# Editing a minibinder against a Moraxellaceae head decoration protein

The target is a head decoration protein from Moraxellaceae.

Target sequence: MSQVVTGTIENKQLVVGDGVRTENAKVKTATAYKRGDLLNVSADNVADHPVVTEGVVGEWNAIAVSDFTAAQSTYHAANNLEMPIYVQGPFDIAVVTVNGTPLTTAQYDAVRAQALKNKIELRKVVGN

Starting binder sequence: SFERDLDRYLKRYFRRRGADIDFRLDGEFMHFTLRPDRPVSRQTAAQTVRLLLDEFTRLWASR

All structures and effects on binding here are computed rather than measured, and may be mistaken.

## 1. Mutant Q47N/V49L/R50M

Together, Q47N/V49L/R50M, all in the binder's second helix, are predicted to be beneficial. The starting design has no reliable placement on the target, whereas this mutant settles into one. Binder Asn47 rests against target Phe68 and Pro84, binder Met50 lies against target Asn11, Arg35 and Val65, and binder Leu49 grazes target Ile9.

Removing an arginine beside target Arg35 may relieve repulsion, although no edit can be credited alone. The mutant becomes the running best.

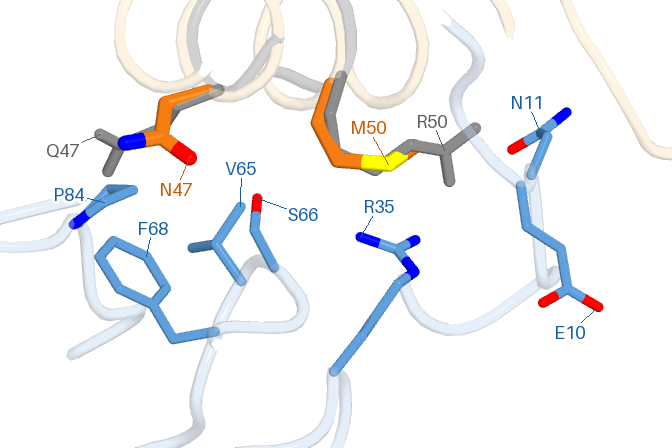
R50M and Q47N near target Asn11, Arg35, Val65, Phe68 and Pro84, with the old binder laid onto the new pose, old side chains gray, new ones orange and target residues blue. Each close-up shows one of several predicted models, with close polar atoms joined by dashes; the description keeps to bonds found in a majority of the models.

## 2. Mutant Q43N

Q43N is predicted to be harmful. In the second helix, binder Gln43 hydrogen-bonds to target Gln72 and the Asp67 backbone while leaning on target Phe68 and His76. Asparagine keeps the amide but is one carbon shorter, so it may not reach these partners. The mutant has no dependable pose, and Gln43 stays.

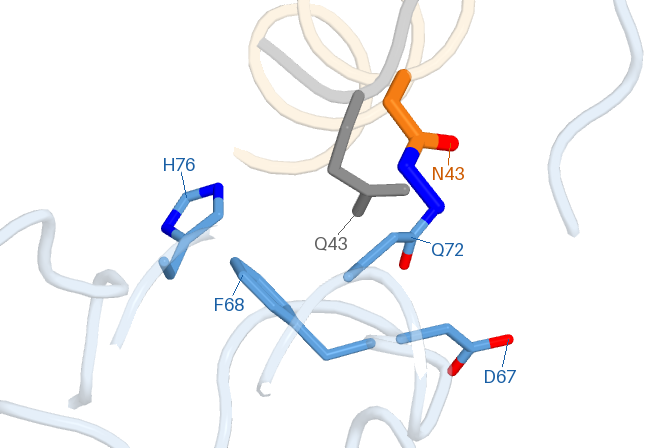
Q43N beside target Asp67, Phe68, Gln72 and His76.

## 3. Mutant F29E/F32K/V40L

The combination F29E/F32K/V40L is predicted to be strongly deleterious. On the binder's second strand, Phe29 contacts target Thr8 and Glu10, while binder Phe32 covers target Val5 through Thr8 and pairs its backbone with target Gly7. Binder Val40, in a loop, only brushes target Val5.

The mutant cannot be placed with confidence and is dropped. Replacing aromatic rings with charges may cost packing, and binder Glu29 could repel target Glu10, but the effects cannot be separated.

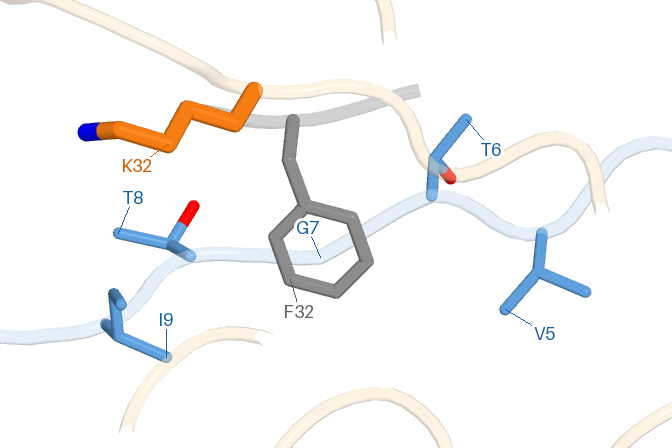
F32K laid onto the earlier pose, alongside target Val5 through Ile9.

## 4. Mutant R58T

A harmful effect is predicted for R58T. Late in the second helix, binder Arg58 lies against target Gly17 and forms a salt bridge with target Asp18. Short, uncharged threonine cannot make that bridge, which may explain why the pose becomes uncertain. The running best keeps Arg58.

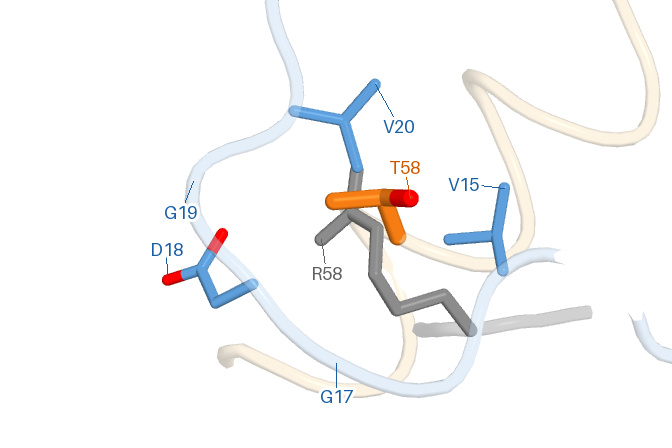
R58T near target Val15, Gly17 and Asp18.

## 5. Mutant R35E/R38K/D54S

R35E/R38K/D54S is predicted to be deleterious. The binder's own Arg35, on the second strand, skims target Gln3 and Val4, and its loop residue Arg38 just reaches target Gln3. Binder Asp54, in the second helix, does more: it forms a salt bridge with target Arg35, hydrogen-bonds to target Tyr86 and touches target Val15.

No convincing pose remains. Losing the aspartate is a plausible cause, though it is not isolated here. None of the edits is kept.

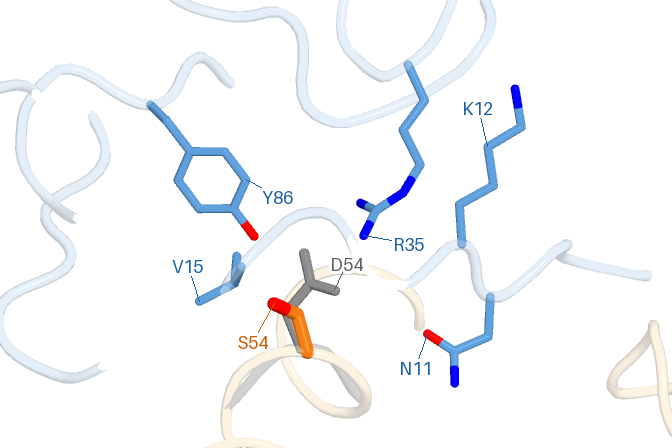
D54S laid onto the earlier pose, near target Val15, Arg35 and Tyr86.

## 6. Mutant F29R/F32H/N47F

As a set, F29R/F32H/N47F is predicted to be neutral. Binder Arg29 still touches target Thr8, but not Glu10. Binder His32 gives up target Val5 and Thr6, yet keeps the backbone pairing with target Gly7 and adds a hydrogen bond to that backbone. Binder Phe47 sits against target Ser66, Phe68 and Pro84.

Elsewhere, the binder gains contacts with target Lys12 and Gln13 and loses some with target Val65, Asp67 and Tyr86. Gains and losses may cancel, and the strand's phenylalanines appear replaceable in this combination. The running best is unchanged.

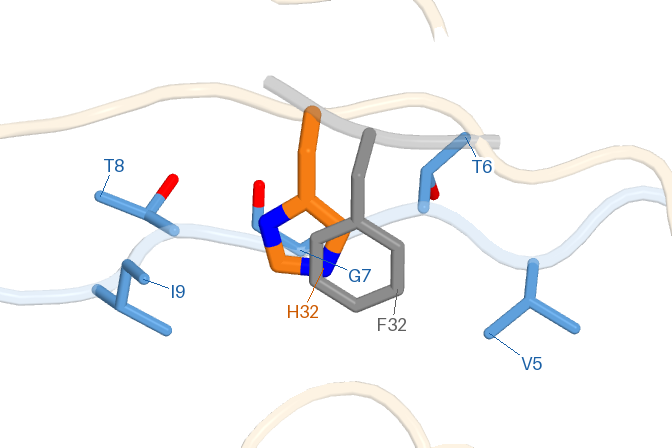
F32H alongside target Val5 through Ile9.

## 7. Mutant L34V

The edit L34V is predicted to be harmful. Binder Leu34, on the second strand, makes a backbone hydrogen bond with target Val5, and the mutant loses its reliable placement. Valine has the same backbone groups and usually suits strands, so the contacts do not explain this result. Leu34 stays.

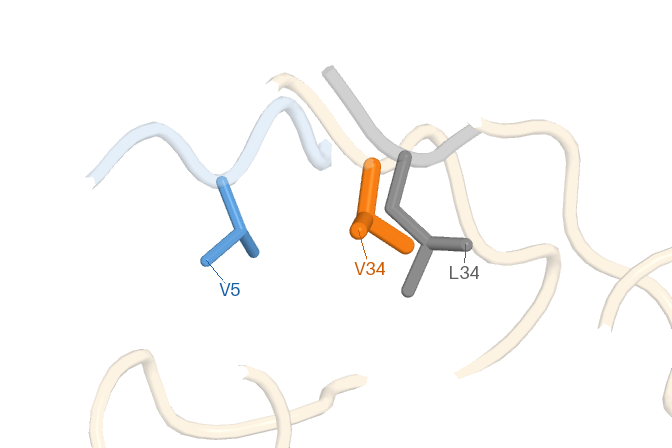
L34V next to target Val5.

## 8. Mutant D54V

D54V is predicted to be deleterious. Valine could in principle still touch target Val15, but it cannot reproduce the aspartate's salt bridge with target Arg35 or hydrogen bond to target Tyr86. The pose becomes doubtful, as it does in the mutant carrying serine here, suggesting that this site favors a carboxylate. Binder Asp54 is retained.

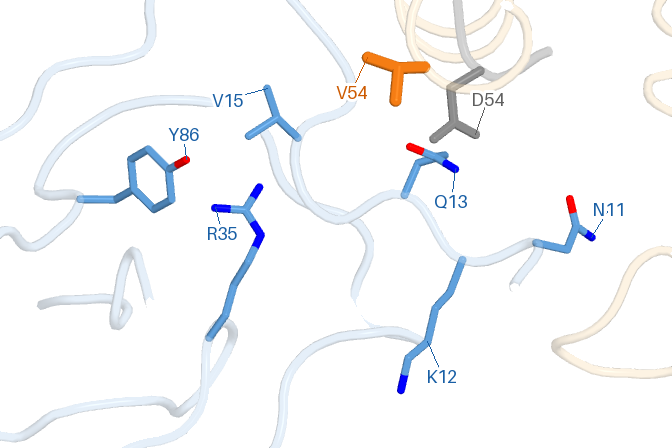
D54V near target Val15, Arg35 and Tyr86.

## 9. Mutant S41T

S41T, in the loop before the second helix, is predicted to be very helpful. Binder Ser41 makes only glancing contact with target Val5, whereas Thr41 rests against target Tyr75. Threonine keeps the hydroxyl and adds a methyl group, which may help seat the loop against the aromatic ring. The edit joins the running best.

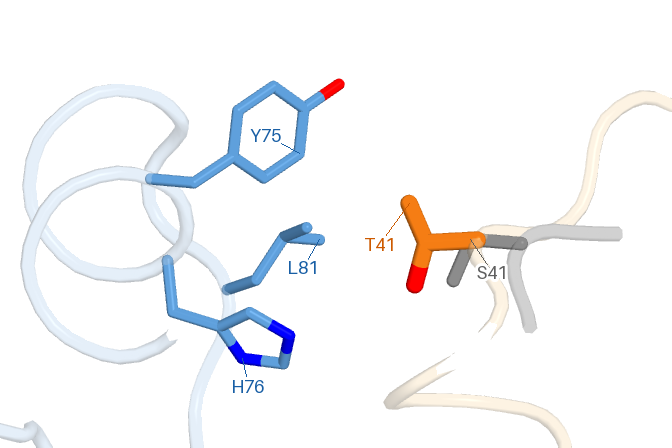
S41T near target Tyr75, His76 and Leu81.

## 10. Mutant E28D/L49T/L51N

The prediction for E28D/L49T/L51N is that it is very harmful. The binder's loop residue Glu28 pairs its backbone with target Asn11 and sits near the like-charged target Glu10. In the second helix, binder Leu49 grazes target Ile9, and binder Leu51 nestles against target Val65, Pro84 and Tyr86.

The mutant finds no trustworthy pose and is discarded. Polar asparagine probably suits Leu51's hydrophobic patch poorly, though the other edits may contribute.

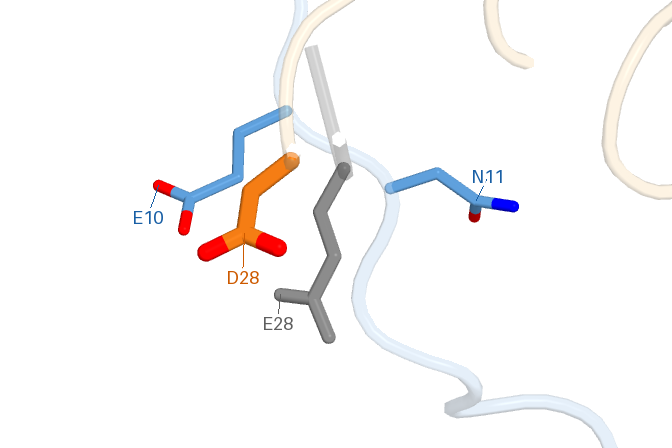
E28D laid onto the earlier pose, beside target Glu10 and Asn11.

## 11. Mutant V40S

V40S is predicted to be strongly deleterious. In the running best, the backbone of binder Val40 hydrogen-bonds to target Gln3. With serine, the binder's placement is unresolved. Serine could make the same bond, so the contact alone is no explanation, but valine's branched, nonpolar side chain may help shape the loop. Val40 stays.

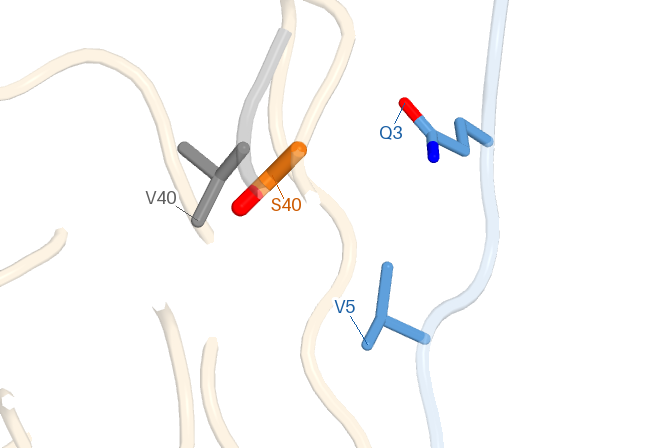
V40S near target Gln3 and Val5.

## 12. Mutant E28R/F29W/Q43E

Combined, E28R/F29W/Q43E are predicted to be very harmful. Binder Arg28 keeps the backbone bond to target Asn11 and removes the like-charge pairing with target Glu10, while binder Trp29 spans target Thr8 through Glu10. Binder Glu43 hydrogen-bonds to target His76 instead of Gln72 and the Asp67 backbone.

Along the helix, binder Asn47 leaves target Phe68, and binder Met50 trades target Asn11 and Val65 for Ile9. Glutamate lacks glutamine's hydrogen-bond donor, which may unsettle the helix contacts, though the edit is not tested alone. The running best stands.

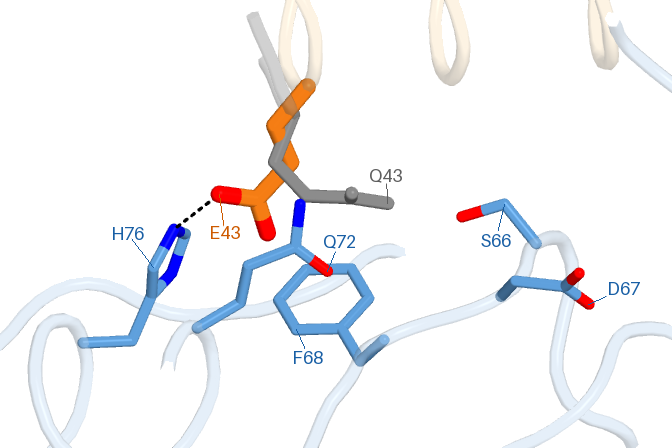
Q43E beside target Asp67, Phe68, Gln72 and His76.

## 13. Mutant Q43N/M50R/D54R

Q43N/M50R/D54R is predicted to be deleterious. The binder adopts a different pose, in which none of the edited residues holds a consistent contact with the target. Binder Met50 and Asp54 both meet target Arg35 in the running best, so arginines there could be repelled, and Q43N is already predicted to be harmful alone. These edits are left behind.

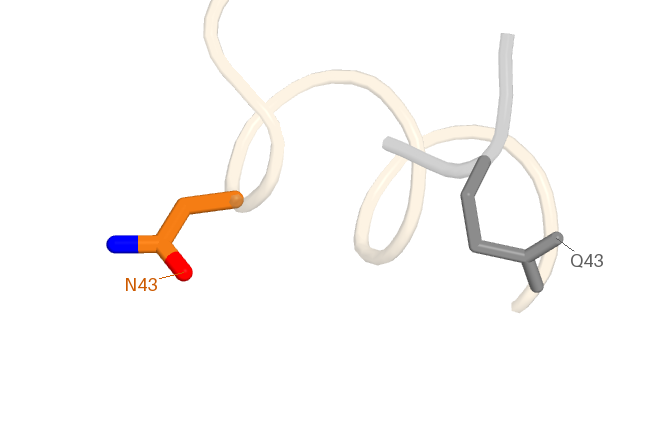
Q43N with the old binder laid onto the new pose, where no target residue is near enough to draw.

## 14. Mutant N47L

A strongly deleterious effect is predicted for N47L. In the running best, binder Asn47 hydrogen-bonds to target Ser66 and lies against target Phe68 and Pro84, whereas Leu47 makes no lasting contact. Binder Gln43 also loses its hydrogen bonds, and binder Met50 shifts from target Asn11 to Ile9.

Lost polarity is unlikely to be the whole reason, since phenylalanine is tolerated here within mutant 6. A flat amide or ring may fit better than leucine's branched tip. Asn47 is kept.

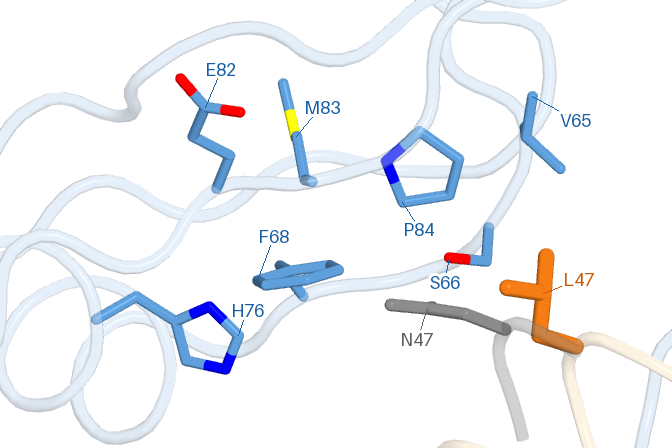
N47L near target Ser66, Phe68 and Pro84.

## 15. Mutant M50Q

M50Q is predicted to be highly beneficial. Like methionine, binder Gln50 lies against target Arg35 and Val65, but it touches target Ile9 in place of Asn11 and hydrogen-bonds to the target Glu10 backbone. Its similar length probably preserves packing while its amide satisfies a polar backbone group.

Binder Leu53 and Thr57 gain contacts with target Ile9 and Gln13, respectively. Binder Glu28 no longer crowds the charge of target Glu10, although binder Leu51 loses target Pro84. This mutant becomes the running best.

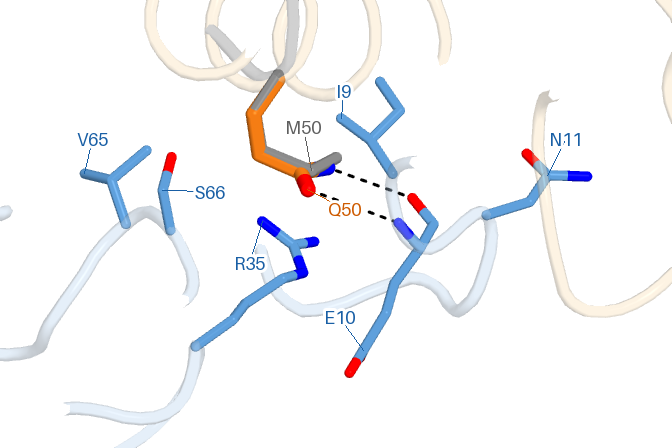
M50Q among target Ile9, Glu10, Asn11, Arg35 and Val65.

## 16. Mutant Q43W

The edit Q43W is predicted to be very harmful. Binder Trp43 keeps contact with target Phe68 and adds His76 and Pro84, and binder Gln50 picks up target Ser66. However, the hydrogen bonds to target Gln72 and the Asp67 backbone disappear, and the extra packing apparently cannot replace them. The binder keeps Gln43.

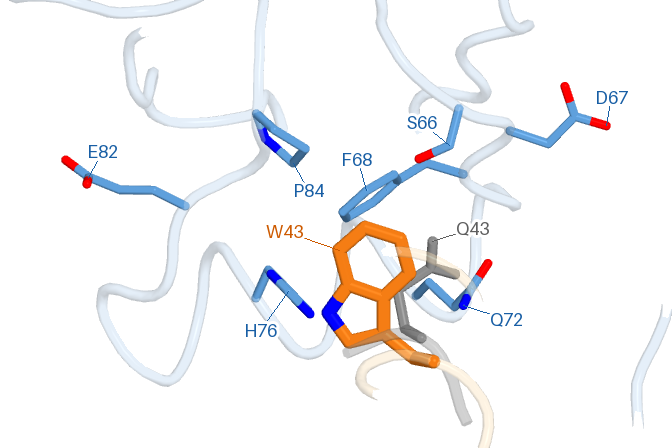
Q43W beside target Asp67, Phe68, Gln72, His76 and Pro84.

## The final design and what the target favors

The overall best is mutant 15, which carries S41T/Q47N/V49L/R50Q relative to the start. Together these edits are predicted to be highly beneficial, and the interface is modelled with confidence.

Final binder sequence: SFERDLDRYLKRYFRRRGADIDFRLDGEFMHFTLRPDRPVTRQTAANTLQLLLDEFTRLWASR

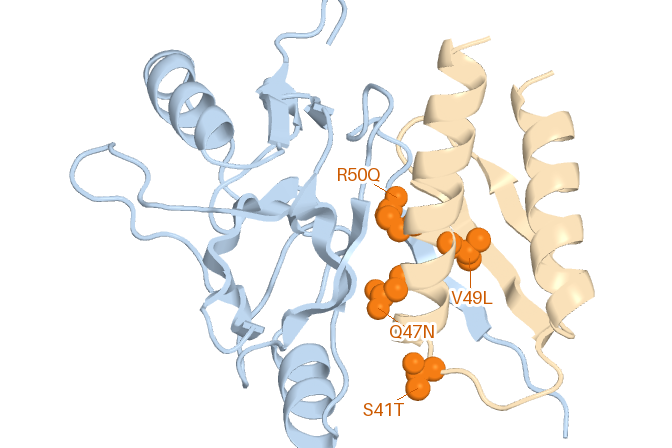
The final complex, with the target pale blue, the binder pale orange and side chains that differ from the start as orange spheres.

The predictions favor a binder strand that pairs with the target's backbone, here through binder Met30, Phe32 and Leu34 opposite target Ile9, Gly7 and Val5. Phenylalanines at binder positions 29 and 32 supply packing, although arginine and histidine are tolerated in one combination. Leucine is preferred to valine at 34, and the following loop does better with valine at 40 and threonine at 41 than with serine at either.

On the binder's second helix, the predictions favor well-placed amides: Gln43 for target Asp67 and Gln72, Asn47 for target Ser66, and Gln50 for the target Glu10 backbone. They also favor a nonpolar residue at binder position 51 against target Val65 and Tyr86, a negative charge at 54 facing target Arg35, and a long, positive side chain at 58 facing target Asp18. They argue against removing those salt bridges, bringing positive charge near target Arg35, placing leucine at binder position 47, or making binder Gln43 shorter or bulkier.